# A nanobody against the recombinase XerD

The target was the site-specific recombinase XerD from Alphaproteobacteria.

Target sequence: MATLPIDRPVSPLRQRMIDDMTMRAMRSRTQHDYVRHVRAFAAFLRRSPDTATAEDVRRFQLHQREHGVGESVINGSVSALRFLFDVTLERPDLSRRPVLAHRPRSCLTY

Starting nanobody, numbered sequentially along the chain: QVQLVESGGGLVQAGGSLRLSCAASGSSSKFYSEGWYRQAPGKQRELVAAISKSGRTYYADSVKGRFTLSRDNAKNTVYLQMNSLKPEDTAVYYCNVGASSEYWGQGTQVTVSS

Here is the predicted structure of the unmutated complex.
């Protein structure tokens, strides 16, 4: 039986993020949602998210709106990206760049 | 849940110094960066300085060389030493964690007179 000499995938970032979420005892469903959102961001970038810039985050959120992405999905992606940037990538300069979706009157709902 | 308490603001002349303190409670603060943000009247809140869980620091360009962040892990406290203060540093200063808290405290007012 052949040994599978598996190098880690070209995206070891995903494993680091999963480990970080596991260390916080986050629910499996939340971990799946965060990974899904980060994969969507990576697909938009066509690069690893560790190369992201503030402009990339702005462009991603514009792209979501232009393609009719709903506010709940946008807000979920904000949560996932904040975790990725702050905890996994240690980029606090980016962690609050993702903006929650708002109505035009700037009424915040929790 | 993390609770953060800011202190150390005040009125100071341009060129002066202040040291801000941010005391954190709660077990999850060890897993997030901790940072100082500021908001001047009519402006958006902006990141001033942050320290990651691994101890790496970030500073906004407008404060590099003048502000110094340090952490005392035994006290769960982050300090912002502000030197060579300018009137444009006048703002309410907040501390917060980088990832998950939508809570912002009262902040601490820093006023730099010319």

All structures and binding effects described here were predicted by computer, not measured in experiments.

## Target Arg96 and the rim of the interface

The first replacement, N96W, altered the binder's Asn96 in CDR3, which only grazed target Arg96. The variant was a much poorer predicted binder than the parent, the best design so far. It had no reliable pose, perhaps because the bulky indole found no room. The starting design remained the parent.

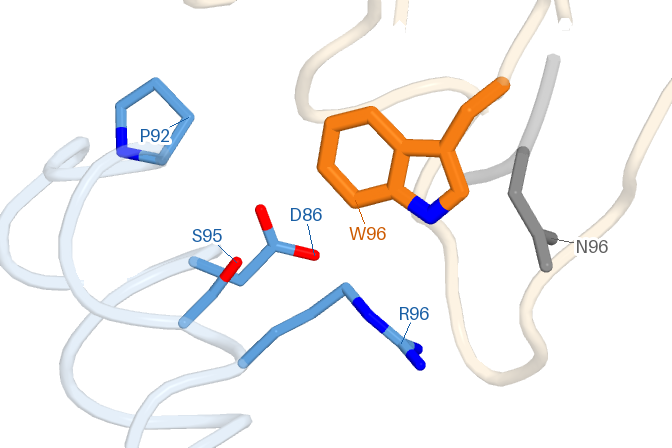
N96W near target Asp86, Pro92, Ser95 and Arg96, with the old side chain gray, the new one orange and target residues blue. In every panel, a dashed line is a polar contact in that particular model; the text goes by what most predictions agree on, which may be fewer bonds.

The next variant combined N96L with F31L in CDR1, where the binder's Phe31 packed against target Arg24 and made a backbone hydrogen bond to it. A much poorer predicted binder resulted, with no dependable placement. Losing either the aromatic ring or the polar amide could have been responsible, and both leucines were dropped.

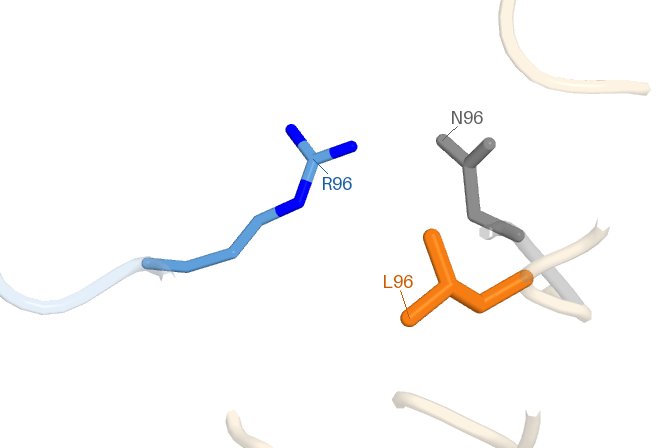
N96L beside target Arg96, overlaid on the parent's pose.

S101T added a methyl group to the binder's Ser101, a CDR3 residue with a backbone hydrogen bond to target Arg96. This was a far poorer predicted binder and was discarded. Its pose was uncertain, and the contacts did not explain so large an effect.

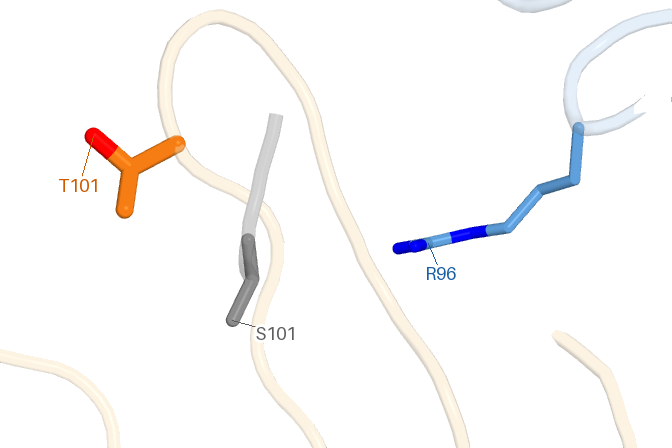
S101T beside target Arg96, overlaid on the parent's pose.

Y58K and V97D came together. The binder's Tyr58 in CDR2 lay against target Pro92 and Asp93, while its Val97 in CDR3 made a backbone hydrogen bond to target Arg96. The pair gave a much poorer predicted binder that could not be placed confidently. Although the new charges looked complementary to the target's, they may not have compensated for the lost nonpolar surface. Neither was kept.

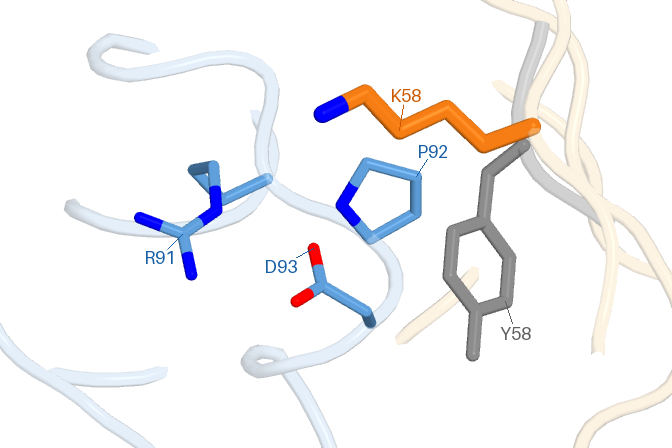
Y58K near target Arg91, Pro92 and Asp93, overlaid on the parent's pose.

S33A removed the hydroxyl of the binder's Ser33 in CDR1, which had side-chain and backbone hydrogen bonds with target Asp86. Alongside it, G98P replaced a CDR3 glycine that brushed target Asp86, Ser95 and Arg96. The variant was a far poorer predicted binder, lacked a trustworthy pose and was set aside. A lost hydrogen bond or proline's constraint on the loop could each account for this.

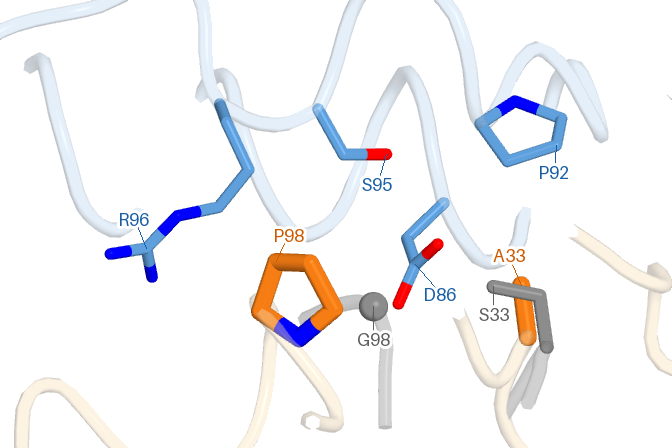
G98P and S33A near target Asp86, Pro92, Ser95 and Arg96.

S54I changed the binder's Ser54, a CDR2 residue hydrogen-bonded to target Glu90, while S101A revisited the CDR3 contact with target Arg96. Again the outcome was a much poorer predicted binder without a settled pose. Both replacements removed hydroxyls, but their effects could not be separated, and the parent stood.

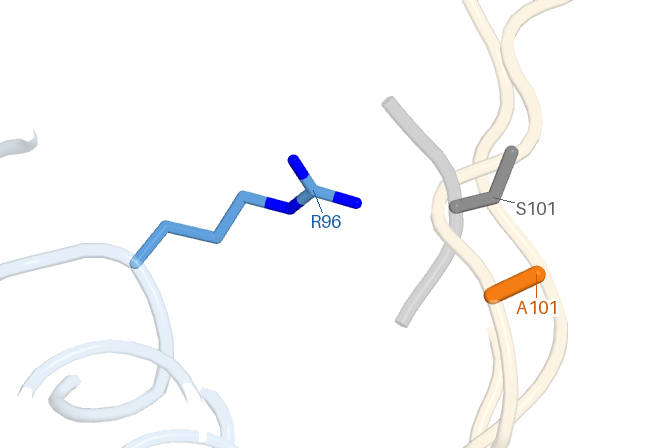
S101A beside target Arg96, overlaid on the parent's pose.

S54N put an amide at the same Glu90 contact, and G98R gave a long, charged side chain to the glycine near target Arg96. This too was a far poorer predicted binder, with no credible pose, and it was dropped. The arginine may have crowded the interface or repelled the target's arginines, although the asparagine could also have contributed.

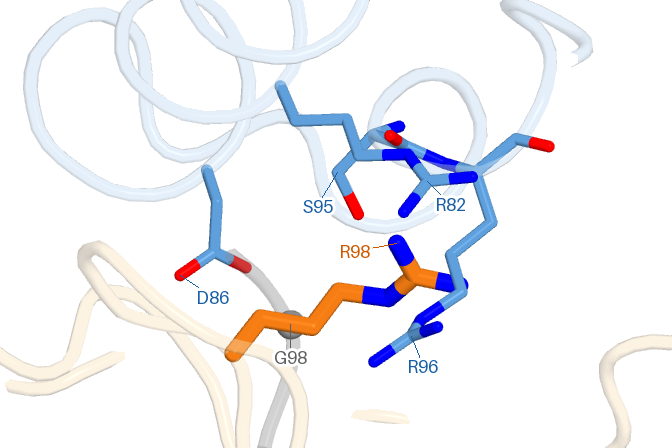
G98R among target Arg82, Asp86, Ser95 and Arg96, overlaid on the parent's pose.

## The acidic pair, target Asp86 and Glu90

S33E and S52T altered the binder's Ser33, bonded to target Asp86, and its CDR2 residue Ser52, which hydrogen-bonded to target Glu90. Together they made a much poorer predicted binder whose position was unresolved. A glutamate facing Asp86 plausibly caused repulsion, and threonine's branch may have fitted badly. Both serines stayed.

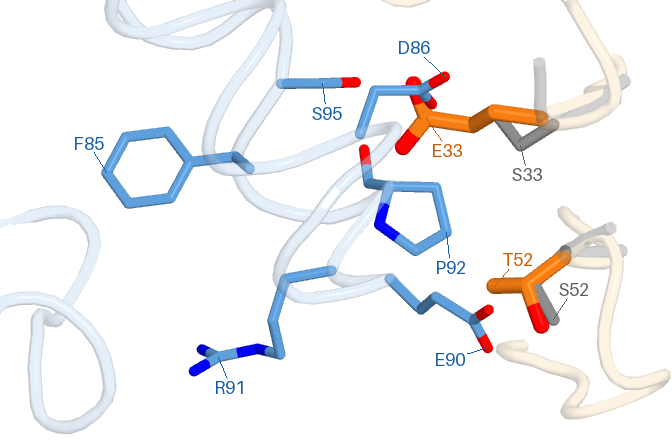
S33E and S52T near target Asp86, Glu90 and Pro92, overlaid on the parent's pose.

F31Y added a hydroxyl to the binder's ring on target Arg24, and S52D replaced the serine bonded to target Glu90. The variant, a far poorer predicted binder, was not carried forward. No reliable pose emerged. Placing one carboxylate against another seemed the likelier problem, but the tyrosine was never tested alone.

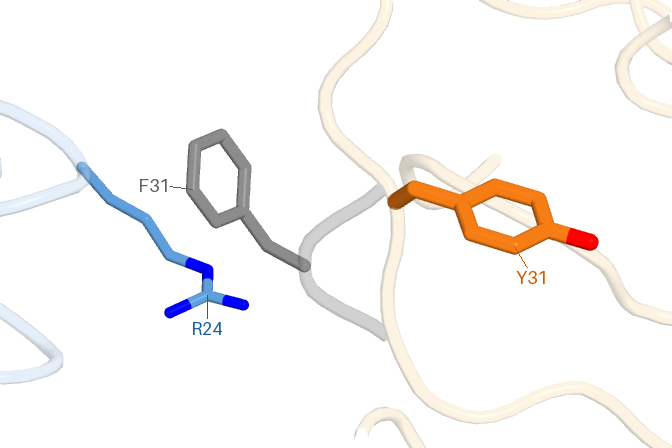
F31Y beside target Arg24, overlaid on the parent's pose.

S52L tested that Glu90-bonded serine on its own. The leucine variant was a much poorer predicted binder and could not be positioned with confidence. Leucine is larger and has no side-chain donor for a carboxylate. With the threonine and aspartate variants, this suggested a need for a small, unbranched donor, and the parent kept Ser52.

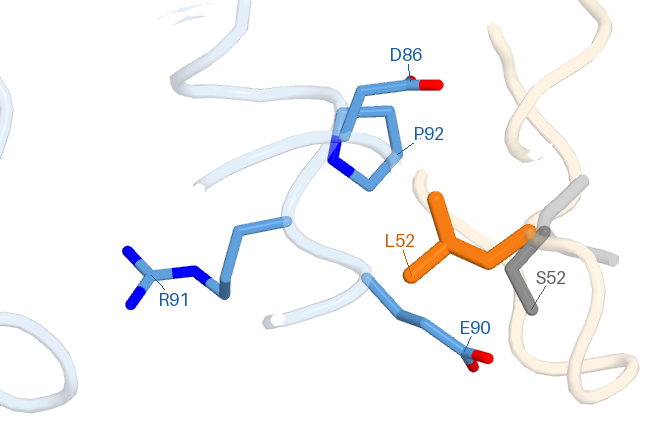
S52L near target Asp86, Glu90, Arg91 and Pro92, overlaid on the parent's pose.

S33Q lengthened the binder's contact with target Asp86, while R56L replaced its Arg56 in CDR2, which lightly touched target Leu89 and Glu90. The result was a far poorer predicted binder with an uncertain pose. Glutamine may have been too long for serine's place, and a positive charge near Glu90 was also lost. The starting design was still the parent.

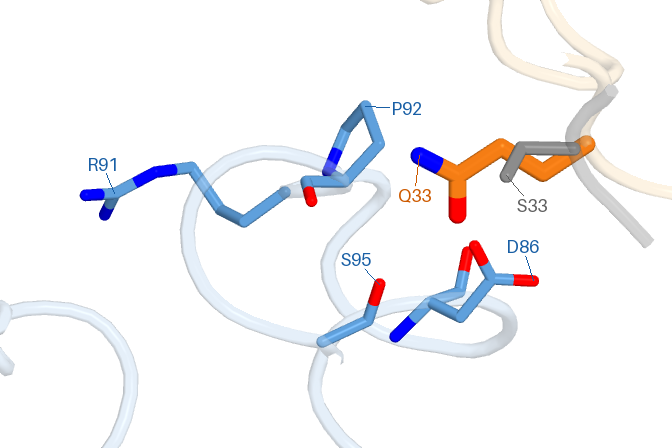
S33Q near target Asp86, Arg91, Pro92 and Ser95, overlaid on the parent's pose.

## The helix at target Phe83 and the loop beyond it

K30Y and Y32F both lay in CDR1. The binder's Lys30 had no steady contact with the target, and its Tyr32 rested on target Val87. This variant was a better predicted binder and became the parent.

Tyr30 still made no steady contact, but Phe32 packed on target Phe83, Asp86 and Val87. The pose shifted. The binder's Ser33 gained side-chain and backbone hydrogen bonds to target Arg96, and its framework residue Leu47 packed on that arginine, while its Val97, Ser101 and Trp104 lost their contacts there. Removing the hydroxyl may have let the ring settle against a largely nonpolar patch, though neither replacement was isolated.

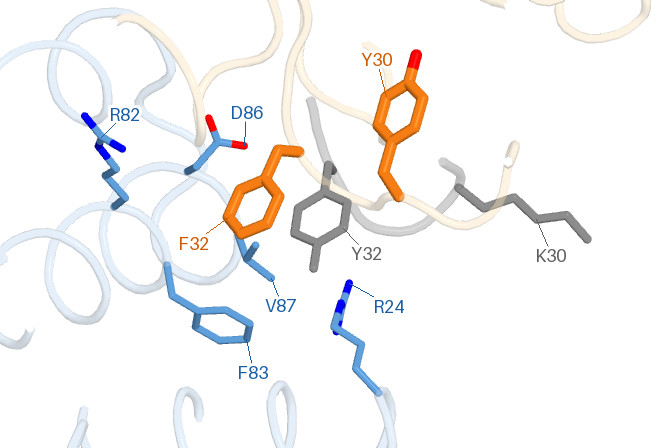
Y32F and K30Y with target Arg24, Arg82, Phe83, Asp86 and Val87.

F32I then exchanged the binder's ring on target Phe83, Asp86 and Val87 for a branched aliphatic group. It produced a much poorer predicted binder with no dependable pose, so Phe32 stayed. Since both tyrosine and phenylalanine had supported a pose, a flat ring probably mattered beyond simple hydrophobicity.

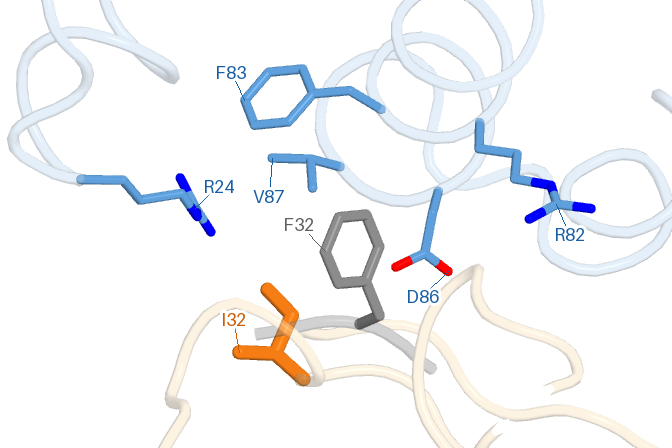
F32I near target Phe83, Asp86 and Val87.

R56L returned as a single replacement, with the binder's Arg56 now skimming target Leu89, Glu90 and Pro92. The variant was a poorer predicted binder and was rejected. Leu56 only grazed Glu90, the pose moved, and the binder's Phe32 lost its packing on target Phe83. A long, positive side chain may have helped hold CDR2 by the acidic loop.

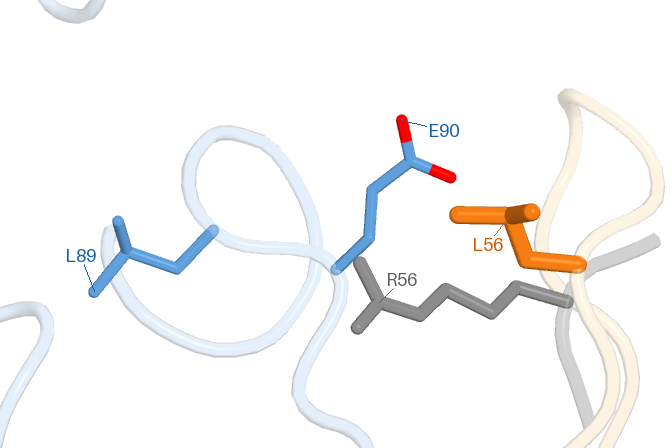
R56L beside target Leu89 and Glu90.

S33D and G35D introduced carboxylates into CDR1. The binder's Ser33 bridged target Asp86 and Arg96 through hydrogen bonds, and its Gly35 made slight contact with Arg96. This was a far poorer predicted binder, without a convincing pose, and it was abandoned. Repulsion from Asp86, or crowding where glycine had been, may have outweighed any attraction to Arg96.

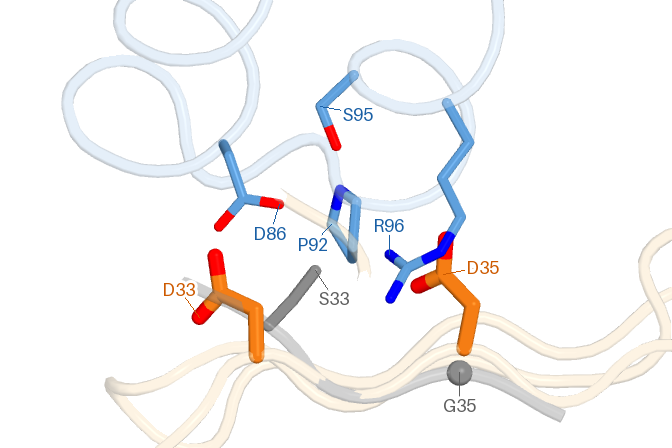
S33D and G35D near target Asp86, Pro92, Ser95 and Arg96, overlaid on the parent's pose.

R56K and Y58W changed CDR2, where the binder's Arg56 brushed the loop around target Glu90 and its Tyr58 packed on target Asp93. The pair yielded a better predicted binder, which became the parent. Lys56 packed on Glu90, and Trp58 maintained the contact with Asp93. Lysine preserved the positive charge and may have fitted more closely, while tryptophan offered a broader ring. The credit could not be divided.

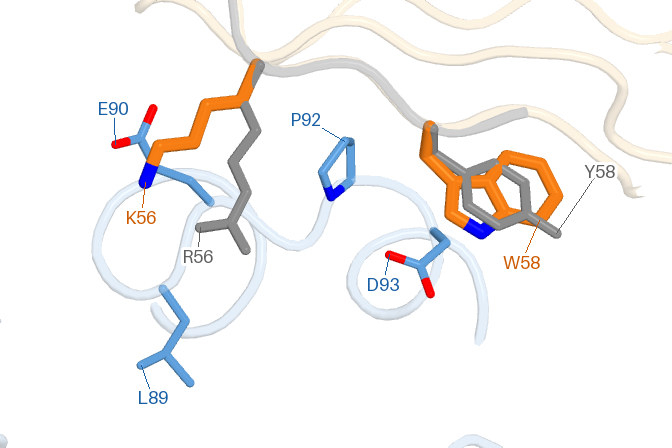
R56K and Y58W with target Leu89, Glu90, Pro92 and Asp93.

F31W enlarged the binder's Phe31, which packed on target Arg24. The variant was a much poorer predicted binder and was not kept. Trp31 lay on target Phe83 and Val87 instead, the pose shifted, and the binder's Phe32 lost its packing on Phe83, Asp86 and Val87. The indole apparently displaced its neighbor from that patch.

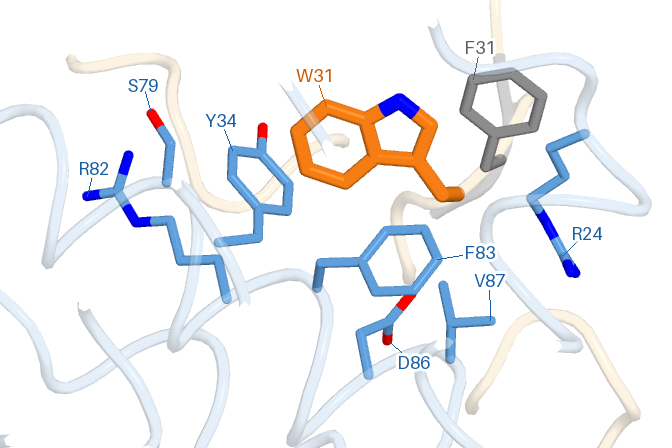
F31W with target Arg24, Phe83, Asp86 and Val87.

S54G removed the side chain of the binder's Ser54, which hydrogen-bonded to target Glu90. This variant was a better predicted binder and was carried forward. Gly54 bonded to Glu90 through its backbone, although the binder's Tyr37 no longer packed on target Arg96, nor its Leu47 on target Asp93. Glycine may have let the loop approach Glu90 more comfortably, which would also fit the results with the bulkier isoleucine and asparagine, though those came in pairs.

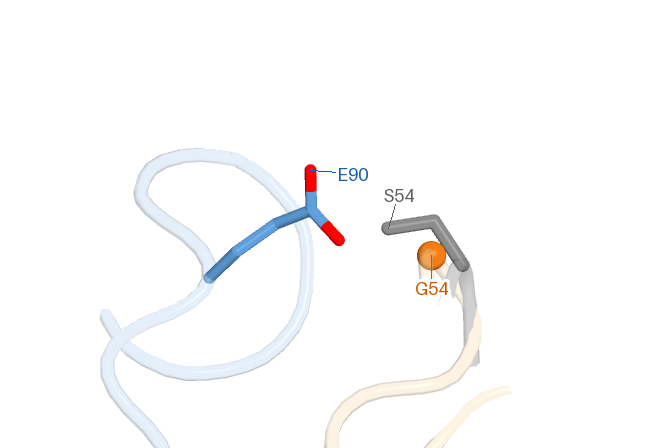
S54G beside target Glu90.

## The interface as a whole

That variant was the best overall, carrying K30Y, Y32F, S54G, R56K and Y58W. It was a far better predicted binder than the starting design, with a confidently modelled interface.

Final sequence: QVQLVESGGGLVQAGGSLRLSCAASGSSSYFFSEGWYRQAPGKQRELVAAISKGGKTWYADSVKGRFTLSRDNAKNTVYLQMNSLKPEDTAVYYCNVGASSEYWGQGTQVTVSS

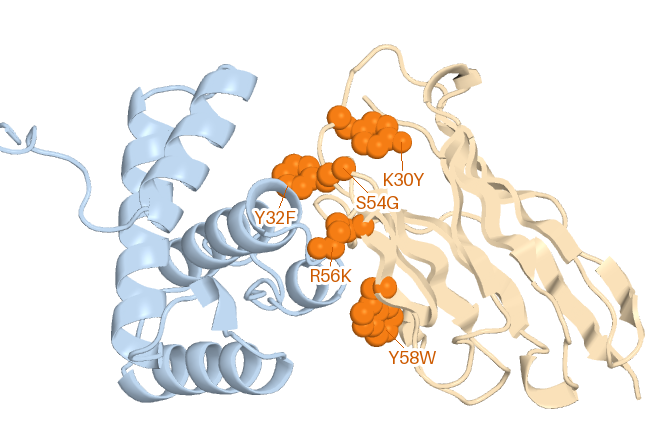
The final complex, with the target pale blue, the binder pale orange and side chains that differ from the start as orange spheres.

Against the target's helical surface, the predictions favored phenylalanine at binder positions 31 and 32. Both rings covered target Phe83 and Val87, with Phe31 also reaching Arg24 and Phe32 reaching Asp86. They favored serine at binder position 33, bridging target Asp86 and Arg96. That arginine also formed hydrogen bonds with the binder's Tyr37 and the backbone of its Asn96, and packed against its Leu47.

Around target Glu90, the favored binder arrangement was a small hydroxyl at 52, glycine at 54 and a positive side chain at 56. The binder's Ala50 sat on target Pro92, and an aromatic ring at 58 covered target Asp93.

The predictions argued against tryptophan at binder positions 31 or 96, isoleucine at 32, leucine at 52 or 56, and, in the starting pose, threonine at 101. Acidic binder residues facing target Asp86 or Glu90, and replacements of the binder's Gly98, also appeared best avoided, though that evidence came only from paired changes.